Substitutions in a minibinder against an IDEAL domain-containing protein

A proline in a loop of the target, with the binder's first helix laid across it, is the landmark of this site. To one side of it lies a helix bearing aspartates and a phenylalanine, and to the other a set of strands rich in hydrophobic side chains. The target is an IDEAL domain-containing protein from Eubacteriales, possibly just one domain of it, and the binder is a 93-residue minibinder that approached it with two helices and the loop between them. All structures and binding effects here were computed, and none was measured.

Target sequence: MNILDNAYGDTIEARLRYIGATDIKKIHGILYFIEFEIDDNLKVSYTYNINSKNKYYLQRIKPYPIPEGIFDKEYEIVSFIEKDIKKFMNAKKSNNFDLFLKITDELNTISFDIEELFLNYNIDKMDLDKLKFELDNILNLFERSKNRSPKIDILDK

Starting binder: MTPEDRRILKALYLILEDVSMNEFTLSEYGEIGEIIVDLFVPDLSPADAASAAAEIKEVLAEMGAGPEPPTAAELREVARQLLDILRRYRERQ

A script chose the substitutions, and each round was built on the running best and compared with it.

Round 1. Predicted binding after Arg7Thr was worse than that of the running best, the starting design. From the binder's first helix, Arg7 had lain against the target's Tyr64 and Pro65 and formed a salt bridge with its Asp105. Threonine kept the proline contact and hydrogen-bonded to the aspartate, but no longer reached the tyrosine. A short, neutral side chain was probably a poor replacement for one that could span both loop and helix.

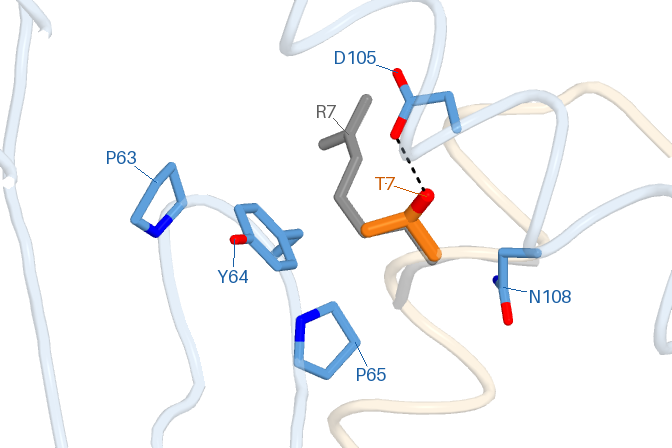
Arg7Thr, with the old side chain in gray, the new one in orange and target residues, including Tyr64, Pro65 and Asp105, in blue. Each close-up shows one of several predicted models, with close polar atoms joined by dashes; only those that persist from model to model count as bonds in the text.

Round 2. For Asn22Asp, computed binding to the target was higher. This residue, in the binder's connecting loop, touched the target's Ile30 and hydrogen-bonded to its Asn49 both before and after. Nearby, binder Asp18 and Met21 picked up contacts with Asn49, while Asp18 lost its hydrogen bond to target Gln59. The added charge may have settled the loop a little differently, though the contacts offered no clear explanation. Asp22 was carried forward.

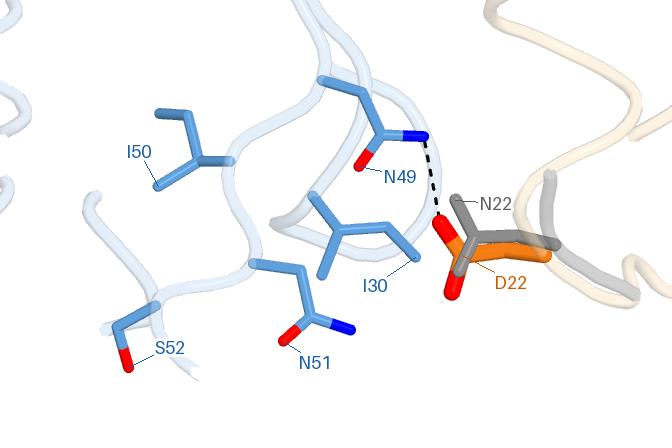
Asn22Asp beside the target's Ile30, Asn49 and Asn51.

Round 3. Upon Asp18Leu, Glu28Asp and Ile35Ala together, the complex was predicted to form more readily. In the first helix, Leu18 gave up the aspartate's hydrogen bond to target Thr47, kept a backbone hydrogen bond to Asn49, and nestled against Thr47, Tyr48, Asn49, Tyr57 and Gln59. Covering these strands with leucine plausibly cost less than stripping water from a carboxylate. In the second helix, Asp28 retained the glutamate's contacts with target Ile27 and His28. Ala35 lost Ile27 but stayed against target Lys25 and Phe33, and binder Asp38 gained a salt bridge to that lysine. The round could not apportion the credit, and all three substitutions were carried forward.

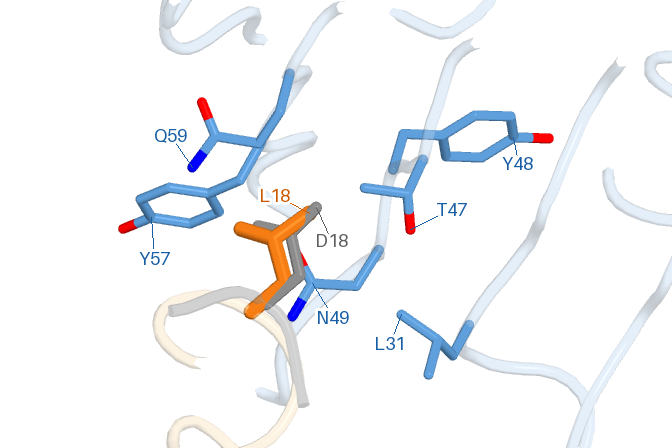
Asp18Leu among the target's Thr47, Tyr48, Asn49, Tyr57 and Gln59.

Round 4. The Leu18Met variant was modelled as a far worse binder than the running best. Methionine touched the same target residues and reached Leu31 as well, but the backbone hydrogen bond to Asn49 disappeared. So did the hydrogen bond from binder Glu17 to target Gln59 and the contact of binder Leu39 with target Phe33. The longer, more flexible chain may have shifted the helix, suggesting that shape mattered here beyond hydrophobicity.

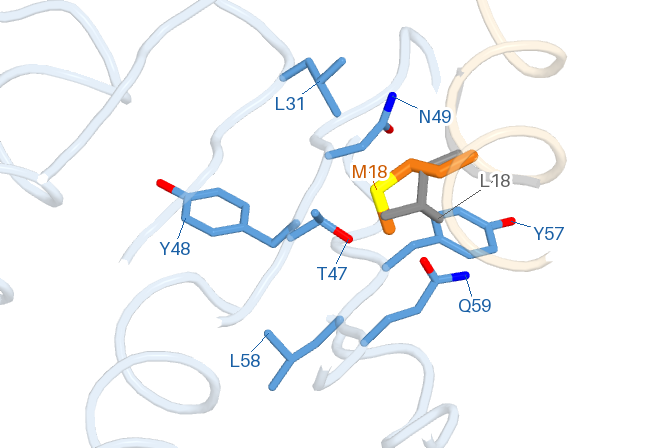
Leu18Met with the target's Leu31, Thr47, Asn49, Tyr57 and Gln59.

Round 5. Set against the running best, the Arg7Leu variant was predicted to bind more weakly. Leucine rested on the target's Pro65 and Asn108, but lost Tyr64 and the salt bridge to Asp105, which binder Pro3 also stopped touching. Threonine had forfeited the same two arginine interactions, so reach, positive charge or both seemed to count.

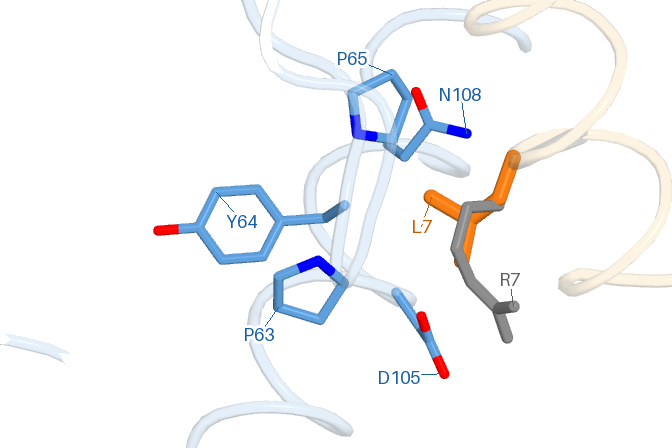
Arg7Leu near the target's Tyr64, Pro65, Asp105 and Asn108.

Round 6. With Leu14Ile, Ile15Val and Glu17Lys in the first helix, the complex was expected to form far less readily. Ile14 touched the target's Gln59, Ile61 and Pro65, but lost Ile66, Pro67 and the backbone hydrogen bond to Gln59. The smaller Val15 held target Phe33 and let go of Ile61. Lys17 found no stable partner, whereas glutamate had hydrogen-bonded to Gln59. Each change removed something from the middle of the interface, and any of them could have contributed.

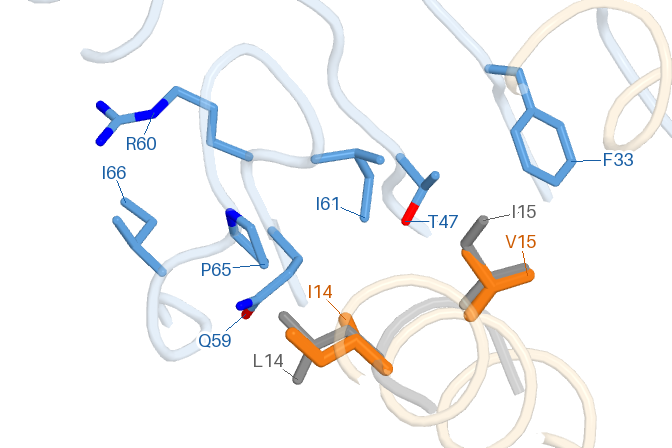
Leu14Ile and Ile15Val against the target's Phe33, Gln59, Ile61, Pro65 and Ile66.

Round 7. Computed binding after Arg7Tyr, Leu18Val and Leu39Asp was far worse than that of the running best. Tyr7 preserved the packing against the target's Tyr64 and Pro65 but not the salt bridge. Val18 gained target Leu31 while losing Thr47 and Tyr57. In the second helix, Asp39 kept the backbone hydrogen bond to target Lys62, but abandoned Phe33 and Ile61 and put a negative charge near the target's Glu35. Repulsion and lost packing were both plausible causes, and neither was tested alone.

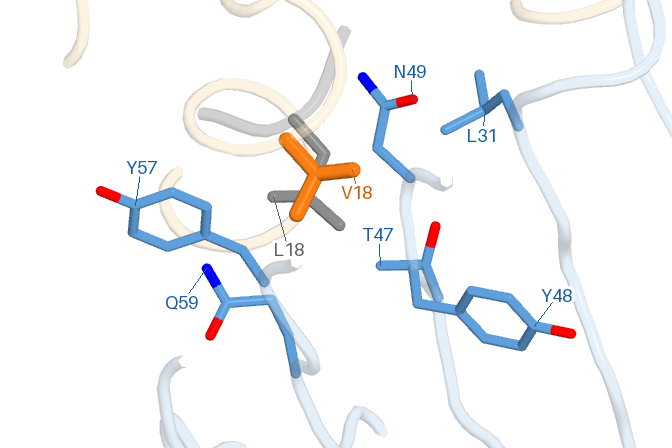
Leu18Val with the target's Leu31, Thr47, Tyr48, Asn49, Tyr57 and Gln59.

Round 8. For Leu14Trp, Met21Gln and Ala35Asp, predicted binding was much lower. The variant could not be placed reliably on the target, so only the old contacts offered clues. Tryptophan may have been too bulky for the leucine's seat among target Gln59, Pro65, Ile66 and Pro67. Glutamine made the residue facing target Tyr57 more polar, and aspartate introduced a charge where alanine had met target Phe33 and Lys25.

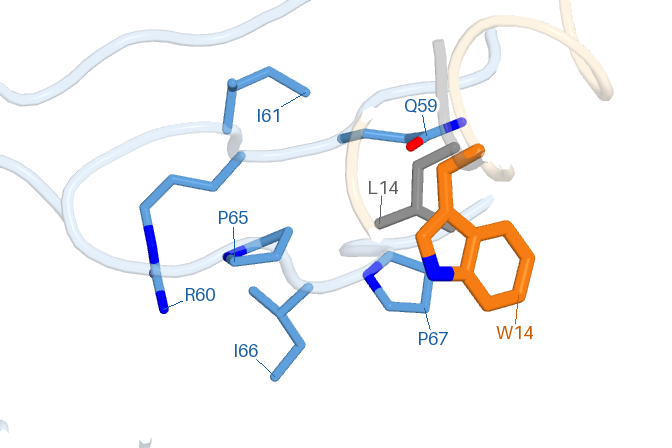
Leu14Trp beside the target's Gln59, Pro65, Ile66 and Pro67.

Round 9. Upon Ala11Pro, the modelled complex formed far less readily. The new proline kept alanine's contact with target Pro65 and added Ile61, but a turn earlier, binder Arg7 came away from target Tyr64 and Pro65. Proline lacks the amide hydrogen needed in the middle of a helix, so it probably distorted the segment that crossed the target's loop.

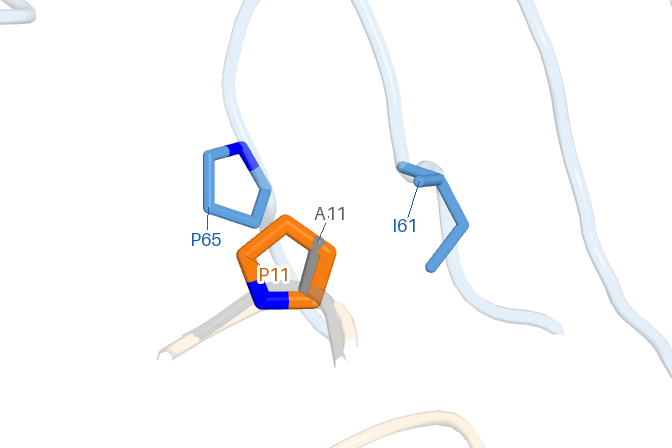
Ala11Pro next to the target's Ile61 and Pro65.

Round 10. The Ile15Tyr variant was predicted to be a much poorer binder than the running best. Isoleucine had fitted against the target's Phe33 and Ile61, and with tyrosine no trustworthy binding arrangement emerged. A large ring tipped with a hydroxyl probably could not be accommodated in this hydrophobic spot. This time the loss belonged to a single substitution.

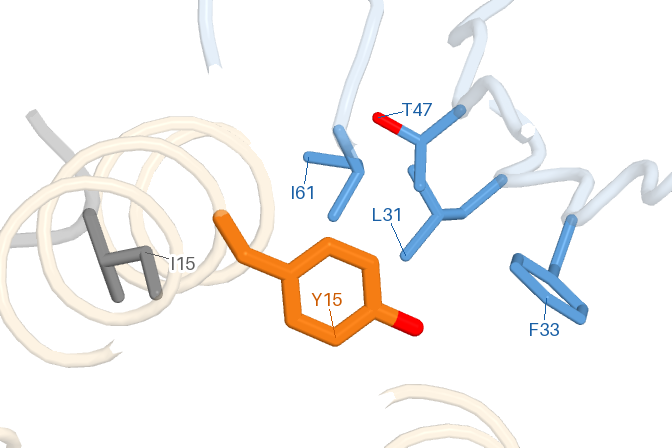
Ile15Tyr among the target's Leu31, Phe33, Thr47 and Ile61.

Round 11. The Leu9Arg variant and the running best were computed to bind about equally well. Both side chains leaned from the first helix onto the target's Phe112. Arginine's aliphatic stem can cover an aromatic ring while its charge stays in water, which may explain the tolerance. With no gain, Leu9 stayed.

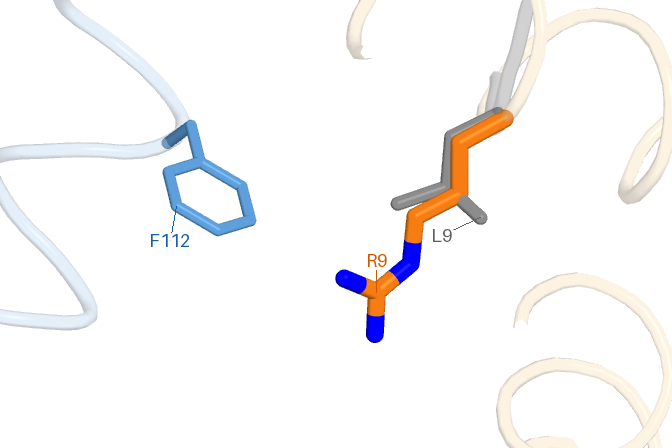
Leu9Arg against the target's Phe112.

Round 12. With Asp28Glu, which restored the original residue, the complex was expected to form less readily. Either acid packed against the target's Ile27 and His28 and hydrogen-bonded to the histidine, so the contacts did not account for the difference. The shorter chain may have made that bond with less loss of freedom. The reversal did suggest that Asp28 had supplied some of the gain in round 3.

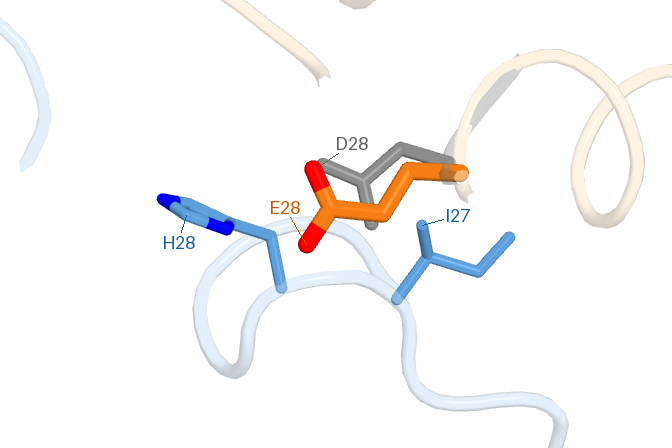
Asp28Glu beside the target's Ile27 and His28.

Round 13. Predicted binding after Pro3Ala was on par with that of the running best. At the start of the first helix, alanine touched the target's Asp105 just as proline had. This peripheral contact apparently did not need the ring. Pro3 was retained.

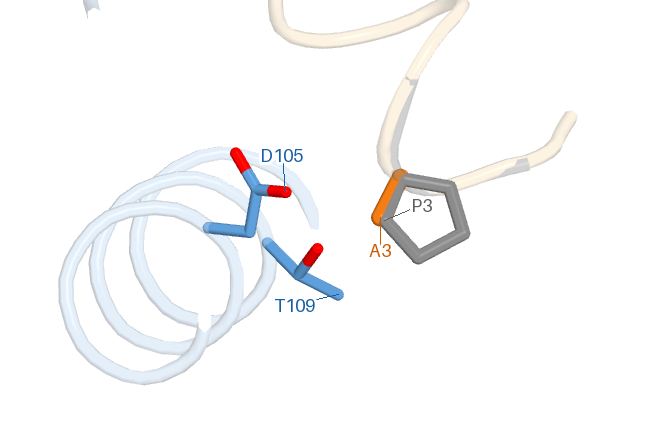
Pro3Ala near the target's Asp105 and Thr109.

Round 14. For Met21Val, Glu31Met and Ile32Phe, modelled binding was far lower. Val21 fell short of the target's Tyr57 and only grazed Asn49. In the second helix, Met31 made no lasting contact, and Phe32 kept target Leu31 but traded Ile27 for Phe33, so both positions lost their hold on Ile27. Binder Glu17 also lost its hydrogen bond to target Gln59. The damage could not be assigned to any one change.

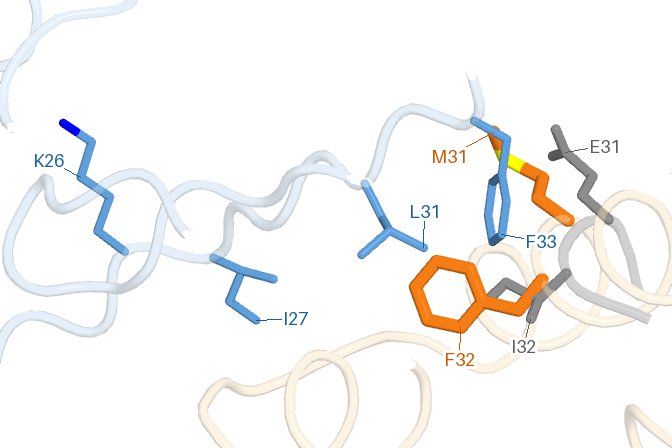
Ile32Phe and Glu31Met with the target's Lys26, Ile27, Leu31 and Phe33.

Round 15. Upon Leu14Met, Met21Ile and Glu31Arg, the complex was predicted to form much less readily. Met14 reproduced the leucine's contacts, Ile21 still met target Tyr57, and Arg31 kept target Ile27 while adding a hydrogen bond to the backbone of Lys26. Elsewhere, binder Glu17 lost its bond to target Gln59, and binder Asp38 came close to the like-charged Asp23 of the target. These shifts may have hurt, but the contacts explained so large a drop only poorly.

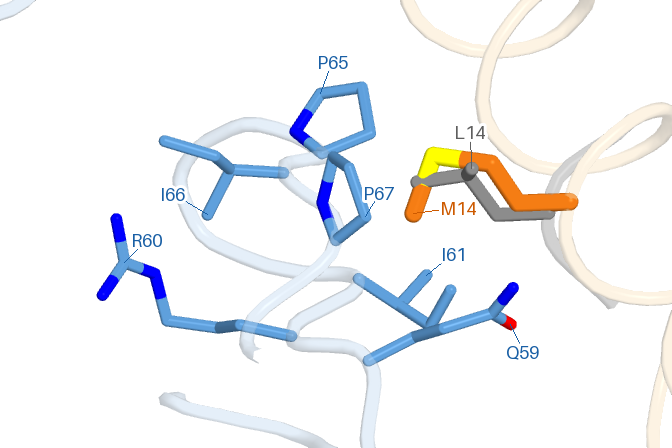
Leu14Met against the target's Gln59, Pro65, Ile66 and Pro67.

Round 16. The variant carrying Arg7His, Ile15Tyr and Ile32Asp was computed to be a far worse binder than the running best. No dependable model of the complex was obtained. Tyr15 alone had already had this effect, so the other changes could not be judged. On chemical grounds, histidine was unlikely to replace the salt bridge to target Asp105, and aspartate was an awkward partner for target Ile27 and Leu31.

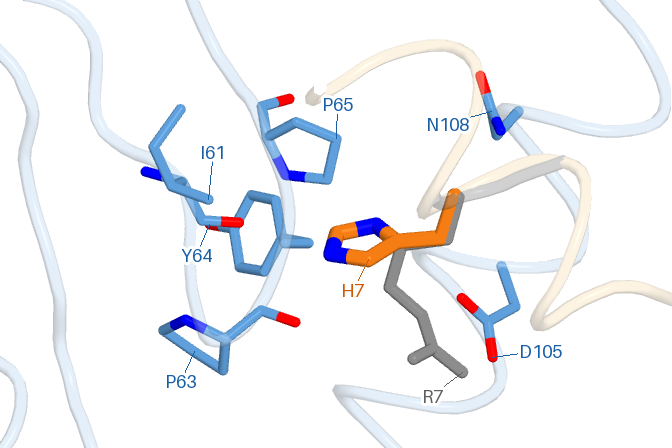
Arg7His, with the variant laid onto the earlier design's pose, near the target's Tyr64, Pro65 and Asp105.

The best design overall was the one from round 3, carrying Asp18Leu, Asn22Asp, Glu28Asp and Ile35Ala. It was predicted to bind far better than the starting design, and its interface was modelled with confidence.

Final binder: MTPEDRRILKALYLILELVSMDEFTLSDYGEIGEAIVDLFVPDLSPADAASAAAEIKEVLAEMGAGPEPPTAAELREVARQLLDILRRYRERQ

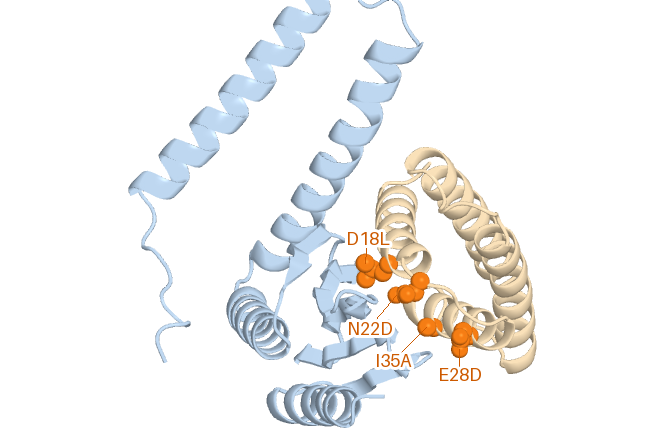
The whole final complex, with the target in pale blue, the binder in pale orange and the side chains that differ from the start as orange spheres.

For this target, the predictions favored a closely fitted aliphatic core on the first helix: Leu14 against the target's Gln59 and Pro65 to Pro67, Ile15 against Phe33 and Ile61, and Leu18 across Thr47, Asn49 and Tyr57. The evidence was most direct at positions 15 and 18, since position 14 changed only in combination. Binder Met21, Phe24, Ile32, Ala35, Leu39 and Phe40 extended this hydrophobic surface, though none was tested alone.

Around that core, the predictions favored a long, positive Arg7 linking the target's loop to its Asp105, and short acids at binder positions 22 and 28, near target Ile30 and His28. The best model also paired binder Arg6 with target Asp113, Glu17 with Gln59, and Asp38 with Lys25. Binder positions 3 and 9 each tolerated the replacement tried. The changes to avoid were proline at position 11, tyrosine at 15, methionine at 18 and shorter neutral residues at 7. Less certainly, the predictions also disfavored tryptophan at 14 and acids at 32, 35 or 39, where the second helix met the target's hydrophobic strands.